# Substitutions in a minibinder against D,D-heptose 1,7-bisphosphate phosphatase

The binder covered a surface of alphaproteobacterial D,D-heptose 1,7-bisphosphate phosphatase made up of a short, alanine-rich helix and neighbouring loops and helices that carry charged side chains. All structures and outcomes described here were computed, and the statements about binding are predictions rather than measurements.

Target sequence: MLVLLDRDGVLNEDRPDYVRSPAELRMLPGAVEGVRRLTEAGARVAVVTNQACVGKGIVSPSMLEEIHRKLRETILAGGGRLDAIFACTDLPSSHSERRKPAPGMLIEAMRQFGCQPAETVMVGDALRDMEAAARVGCGRILVRTGKGIATQAAGLPREVLPVRVAEDLREAAEQILETAR

Starting minibinder, 65 residues: QDNPAYDGLSAREFIERFLKNWKKLGASDSPEEEARLERALASGDKAEARRAMRAMLRAEDEPRG

Computed backbone of the complex, before any changes:
């Protein structure tokens, strides 16, 4: 089983001016515990994140690596593990096939772990996460952290349904494990 | 989609939940979409409110990656 997570708004607090250093990385309630429960149950856990701040020159590639090192360390200290991090650093104008809602990073993750779409769930706070997962047939959970309340209030297009809703990553992990196949 | 938390709400209630979360996030300005949402609020048009909110969410995706 493969669980794909957005970073901002799912694992850590979303920032309008980007997470620009490890010091700005603040974990959301339930995030560390959610990953721990997935890891303990034998799931593979990977991050799939758009990080256009790098393409914009706001965050250097080496600084993004430092941010992700702190993220991995924080999760590990809580008893979980991030098995991979997939980041698209391209500008939105590049129209990269890796940039969500395009599914390129989700396909990369499924290939790396040898998992089919039916064995894969995407957890996100934004419509682009639900769209990327729907395009390749993965399961979909919207969390109400980050942008999730606004995303839910706006209503999800029929094309991304069905979508399960969870309050945070801890609850999303419980739903995944209760319905594990 | 079956989401009972929102199925019984008026257009005003949907818009209020959206704006509360939107403002807390410090989201980028979308003045045309915000004006569209304000008109939908005035009319109580739930379908128009949803269209405006989706446009705002899609515009936000561009600035933040």
């Amino acid at each position: 089983m493969l669980v794909l997570l957005d970073r901002d708004g799912v694992l850590n607090e979303d920032r309008p001016d980007y997470v620009r250093s490890p010091a700005e990385l603040r974990m959301l309630p339930g995030a560390v515990e959610g990953v721990r429960r997935l890891t303990e149950a034998g799931a593979r856990v990977a991050v799939v994140t758009n990080q256009a701040c790098v393409g914009k020159g706001i965050v250097s590639p080496s600084m993004l690596e430092e941010i992700h090192r702190k993220l991995r360390e924080t999760i590990l200290a809580g008893g979980g593990r991030l098995d991979a991090i997939f980041a698209c650093t391209d500008l939105p104008s590049s129209h990269s096939e890796r940039r969500k809602p395009a599914p390129g990073m989700l396909i990369e993750a499924m290939r790396q772990f040898g998992c089919q779409p039916a064995e894969t769930v995407m957890v996100g706070d934004a419509l682009r996460d639900m769209e990327a997962a729907a395009r390749v047939g993965c399961g979909r959970i919207l969390v109400r952290t980050g942008k999730g309340i606004a995303t839910q209030a706006a209503g999800l297009p029929r094309e991304v349904l069905p979508v399960r809703v969870a309050e945070d990553l801890r609850e999303a992990a419980e739903q995944i494990l209760e319905t594990a196949r | 989609q079956d989401n009972p938390a929102y199925d019984g709400l008026s257009a005003r209630e949907f818009i209020e939940r959206f704006l509360k979360n939107w403002k807390k996030l410090g989201a980028s300005d979308s003045p045309e979409e915000e004006a569209r949402l304000e008109r939908a609020l005035a009319s109580g048009d739930k379908a128009e409110a949803r269209r405006a909110m989706r446009a705002m969410l899609r515009a936000e995706d561009e600035p933040r990656g």

Each variant was built from the best design so far and compared with it.

## Binder helix 1 and the alanine-rich helix

The first substitution was R17I, in helix 1. The starting design could not be placed reliably on the target, so R17 had no assignable contacts. Predicted affinity increased, and R17I was carried forward. I17 packed against target A153, whose methyl group probably suited a compact hydrophobic partner better than a long, charged one.

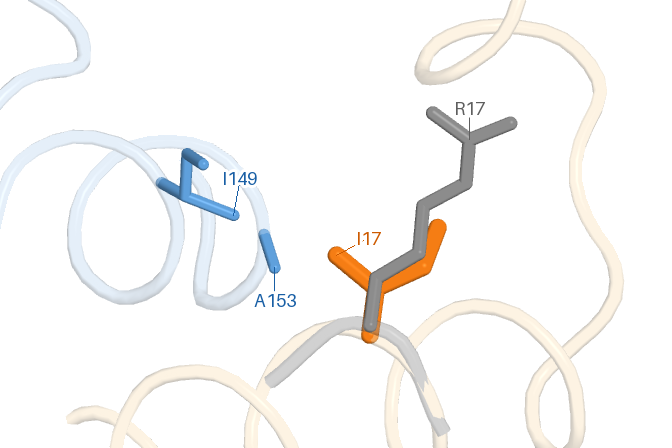
R17I near target I149 and A153, with the old side chain in gray, the new one in orange and target residues in blue. Throughout, dashed lines are the polar contacts of just the one model drawn; the text counts only contacts that most of the models share.

Next to it, binder F18 rested on target A150 and A154 and was changed by F18L. Computed binding went down sharply, and the variant had no dependable pose. Alanines leave room for a broad ring to lie against a helix, and the smaller leucine may have been unable to span both.

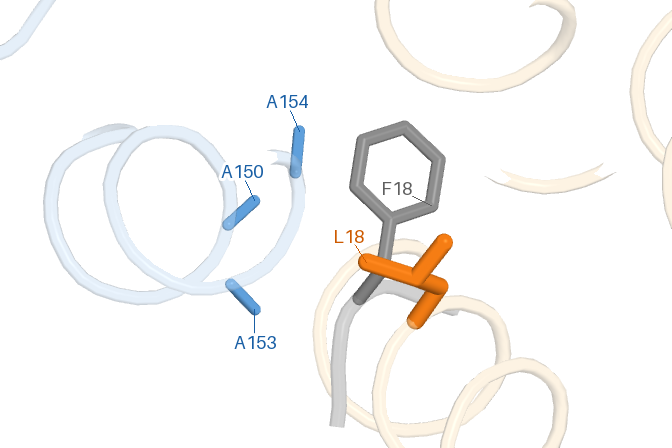
F18L beside target A150, A153 and A154.

I17M exchanged the isoleucine lying on target A153 for a longer, unbranched side chain. This variant underperformed in silico, and its placement was uncertain, so I17 stayed. Hydrophobicity alone seemed insufficient: methionine, like arginine, is flexible, whereas isoleucine offers a more rigid packing surface.

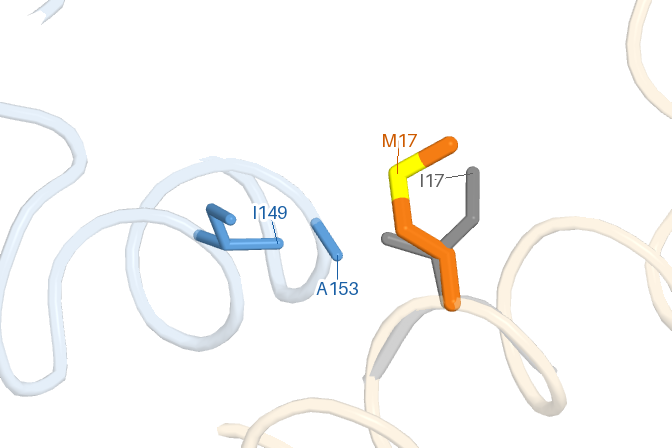
I17M with target I149 and A153.

## The N-terminus and contacts from helices 1 and 3

D2I and N3Y were made together in the binder's N-terminal loop, where D2 had no consistent partner and N3 only grazed target Q152. Predicted affinity was essentially unchanged, and neither was retained. I2 brushed target V163, while Y3 packed against target Q152, L156, L161, V163 and V165 and formed hydrogen bonds with the backbone of L156 and V163. These added contacts did not explain the neutral result.

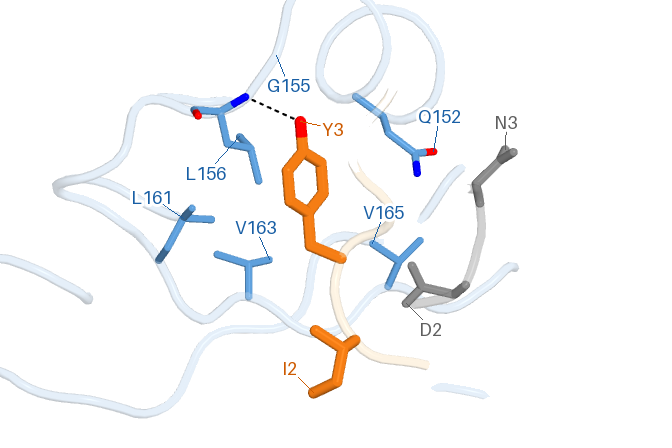
N3Y and D2I near target Q152, L156, L161, V163 and V165, with the old binder superposed on the new pose.

In helix 1, N21R replaced an asparagine that lay against target I149 and A150 and hydrogen-bonded to the A150 backbone. The substitution was predicted to weaken binding, and no reliable pose emerged. A short amide can meet a nearby backbone at close range, and arginine was probably too long to do the same.

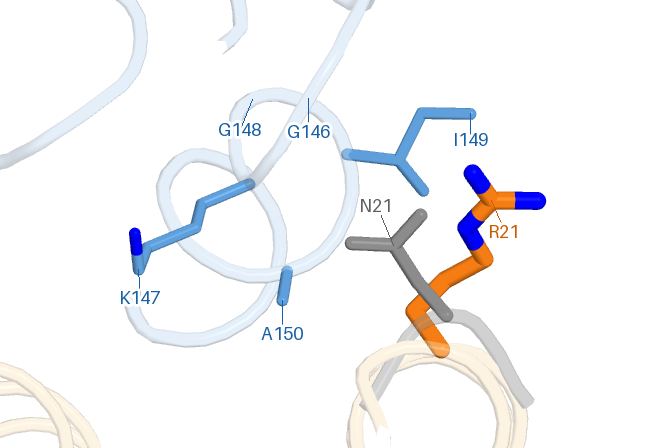
N21R beside the target segment from G146 to A150.

Binder R58, in helix 3, formed a salt bridge with target E131, and R58F put an aromatic ring in its place. The variant was expected to be a much weaker binder. Its position on the target was unresolved, plausibly because phenylalanine cannot pair with a carboxylate.

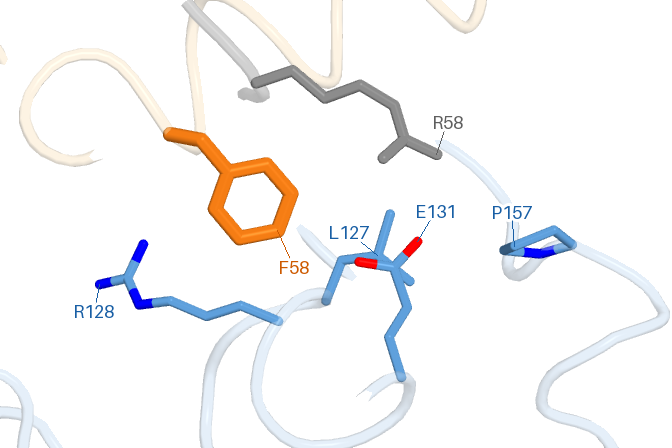
R58F with target L127, R128, E131 and P157.

D2W introduced a large ring at an N-terminal position that had no lasting contact with the target. Computed binding went down, and the complex could not be modelled with confidence. The contacts offered no explanation, and the binder kept D2.

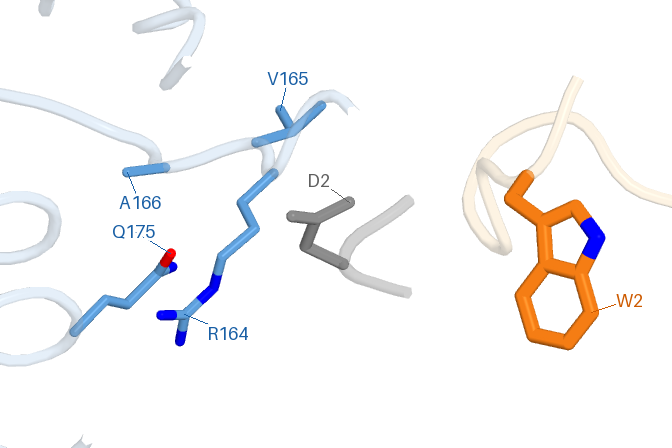
D2W near target R164, V165, A166 and Q175, with the variant superposed on the earlier design's pose.

## Binder helix 3 and the target loops

R54N shortened a binder arginine that hydrogen-bonded to the backbone of target A154 and G155 and leaned on P157. Predicted affinity decreased, and the pose became uncertain. Backbone carbonyls at the end of a helix are good partners for a positively charged donor, and arginine probably combined that role with enough length to pack against the proline.

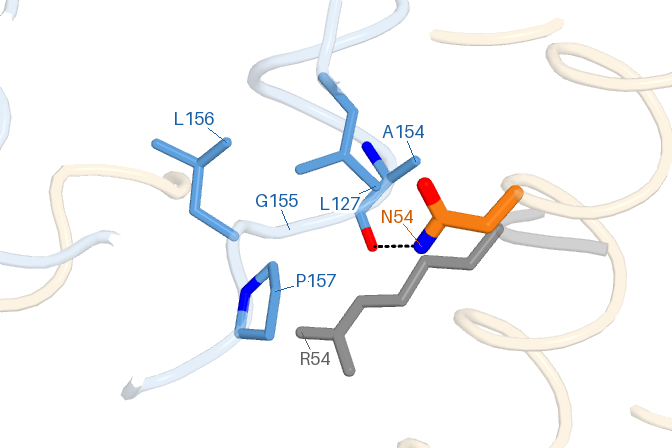
R54N with target L127, A154, G155 and P157.

At the end of helix 3, P63R replaced a proline that made only glancing contact with target K56. Computed binding went up substantially, and P63R joined R17I in the best design so far. R63 hydrogen-bonded to K56 through its own backbone. Binder E62 also gained a salt bridge with target R99, and binder R64 hydrogen-bonded to the backbone of target R15 and packed against P16. Since the new side chain had no evident partner, the benefit may have come from removing proline's constraint and letting the tail settle onto the target.

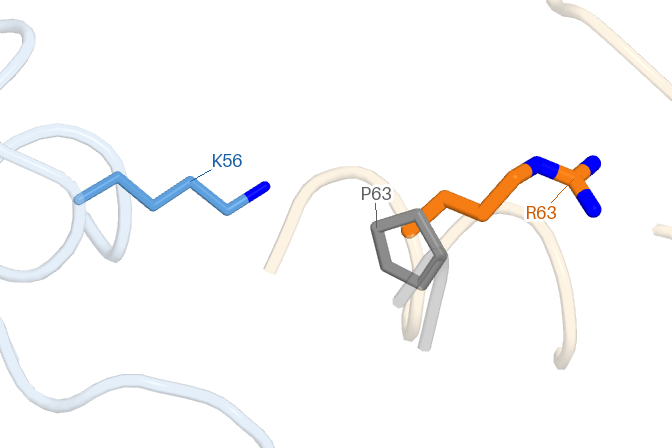
P63R beside target K56.

F14Y and R58K were combined, altering a binder ring that skimmed target A153 and the arginine paired with target E131. The pair underperformed in silico and was dropped. Y14 packed against A153, but K58 found no stable partner. Binder E62 lost its bridge to target R99, although binder L57 gained packing on target A150 and the binder's G65 backbone bonded to R99. Loss of the E131 pairing was a plausible cause, consistent with R58F, but neither substitution was tested alone.

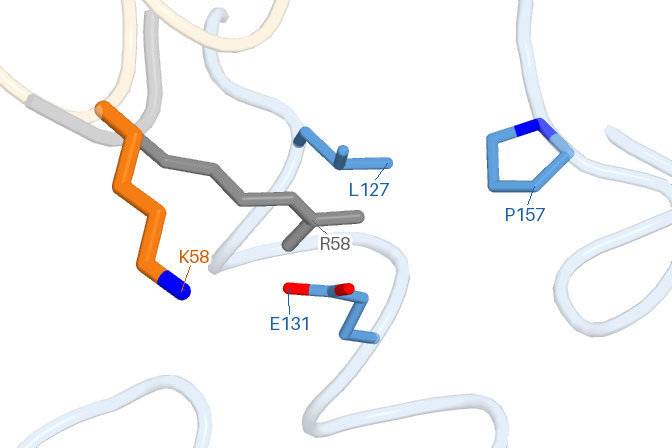
R58K with target L127, E131 and P157.

R54Y replaced the binder arginine that bonded to the backbone of target A154 and G155 and now lay against both A154 and P157. It was predicted to weaken binding greatly. Y54 packed against target L127, A154 and G155 and kept the G155 hydrogen bond, but lacked the A154 bond and the P157 contact. Target R99 again exchanged its bridge with binder E62 for a bond to the G65 backbone. The ring apparently could not reproduce arginine's mix of charge, reach and hydrogen bonding.

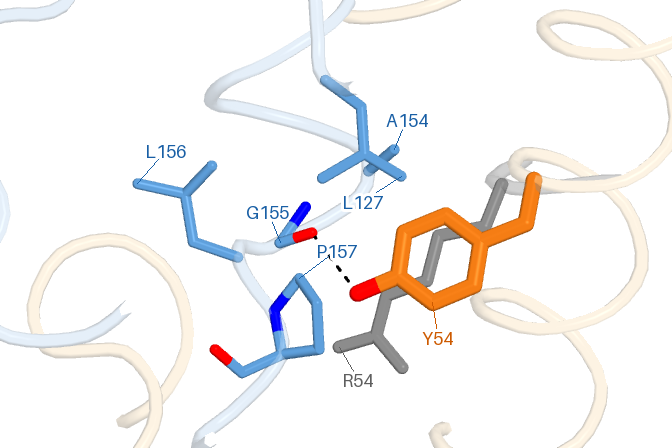
R54Y among target L127, A154, G155 and P157.

## The flanks and centre of the helical contact

F14L and A27L were introduced on either side of the main helix 1 contacts. Binder F14 had touched target A153 only lightly, and A27, in the following loop, had no regular partner. The variant outperformed the best design so far in silico, and both substitutions were kept. L14 packed against A153, L27 lay against target K147, and binder D61 gained a salt bridge with K147. Leucine may have suited both the alanine surface and the lysine's hydrocarbon stem, although the two contributions could not be separated.

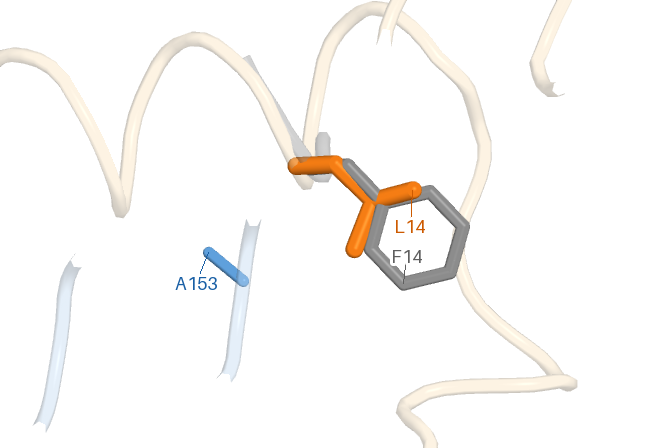
F14L beside target A153.

Q1N shortened the binder's first residue, which had no persistent target contact. Computed binding stayed about level, and Q1 was retained. N1 just reached target V163 and R164, contacts probably too slight to matter at a chain end.

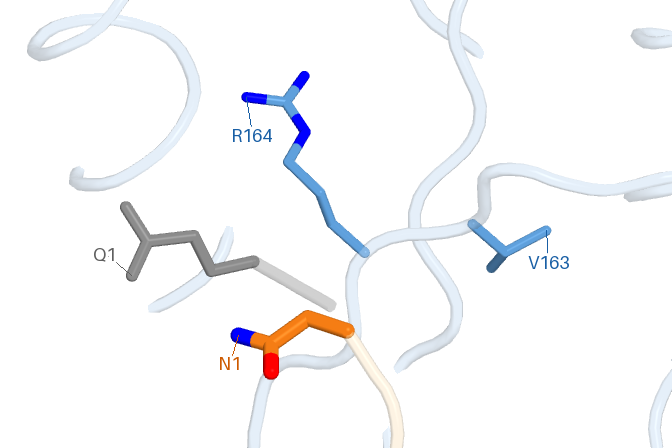
Q1N near target V163 and R164.

F18L was then paired with R54K. Binder F18 covered target A150 and A154, while R54 lay against target L127, A154 and P157 and bonded to the A154 and G155 backbone. Predicted affinity decreased steeply. L18 had no stable contact, and K54 packed against A154 and G155 without the hydrogen bonds. Binder N21 also lost its packing on target A150 and its bonds to the G146 and A150 backbone. F18L alone had been very damaging in an earlier background, so the share due to lysine remained uncertain.

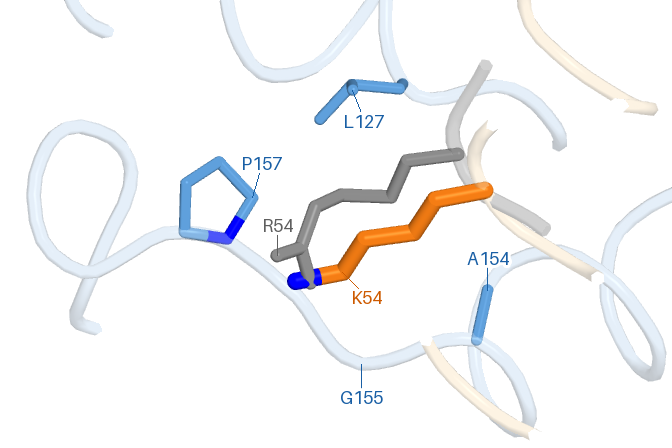
R54K with target L127, A154, G155 and P157.

## The binder C-terminus and target K147

E62R reversed the charge of a binder residue that by this stage made only marginal contact with target P92 and R99. The variant was expected to bind about equally well and was not adopted. R62 grazed P92, and binder D61 traded its salt bridge with target K147 for one with R99. One ion pair may simply have compensated for the other.

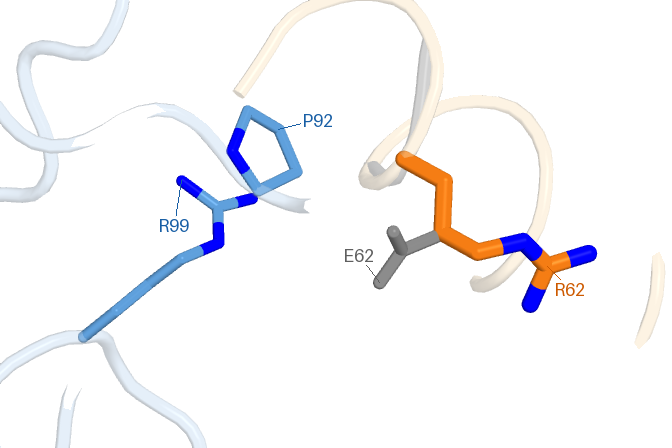
E62R near target P92 and R99.

Another variant combined R54N with G65W. Binder R54 held the backbone of target A154 and G155 and packed against L127, A154 and P157, while the terminal G65 lightly touched target N50, Q51, A52, K56, P92 and R99. Predicted affinity hardly moved, and neither substitution was carried forward. N54 kept both hydrogen bonds but packed only against A154. W65 lay against target D8, N50 and R128 and bonded to R99 through its backbone, while backbone bonds from binder D61 to target R99 and binder R64 to target K56 disappeared. Because R54N alone had underperformed earlier, the tryptophan may have offset its cost.

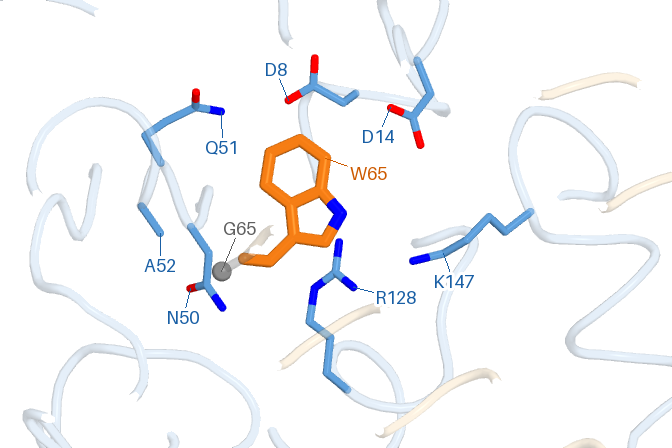
G65W among target residues including D8, N50 and R128.

L25D placed a negative charge in binder helix 1, where leucine had rested on target G146 and K147. Computed binding went down. D25 formed a salt bridge with K147, but binder D61 lost its own bridge to that lysine, and binder N21 lost its hydrogen bonds to the backbone of target G146 and A150. The aspartate seemingly displaced an existing ion pair while giving up packing that helped position the helix.

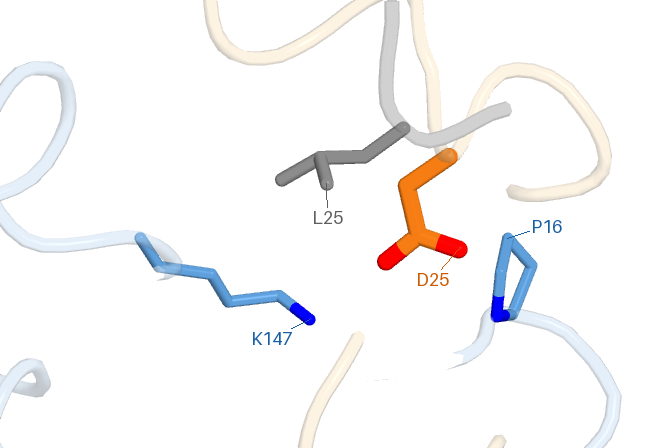
L25D near target P16 and K147, with the old binder superposed on the new pose.

## The complete interface

The best design overall carried F14L, R17I, A27L and P63R. It had a confidently modelled interface and was expected to be a far stronger binder than the starting design.

Final sequence: QDNPAYDGLSARELIEIFLKNWKKLGLSDSPEEEARLERALASGDKAEARRAMRAMLRAEDERRG

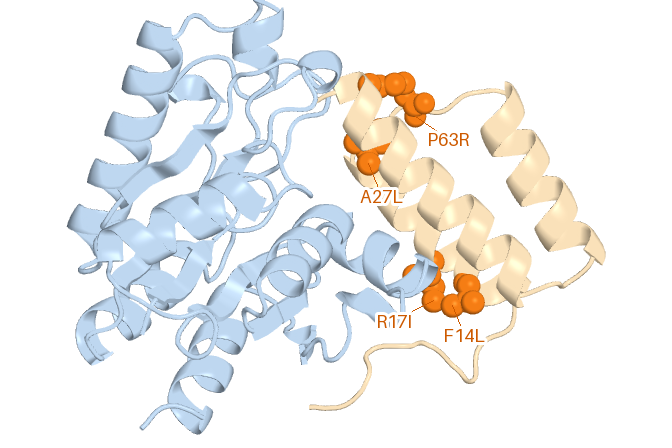
The final complex, with the target in pale blue, the binder in pale orange and the side chains that differ from the start as orange spheres.

The predictions favored a close hydrophobic fit over target A150, A153 and A154, supplied by a branched isoleucine at binder position 17 and an aromatic ring at 18. Leucines at 14 and 27 were favored as a pair, with binder L25 and L27 both lying against target K147. Around this patch, the preferred polar residues were a short amide at 21 and arginine at 54 to meet the target backbone, and arginine at 58 to pair with target E131. Arginine in place of proline at 63 was also favored, probably because it let the binder's tail engage target R15, P16, K56 and R99.

The predictions disfavored long, flexible side chains at binder positions 17 and 21, a smaller residue at 18, aspartate at 25, tryptophan at 2, and aromatic replacements for R54 or R58. Extra contacts at the N-terminus brought no computed gain, and neither did a new salt bridge formed at the expense of an existing one.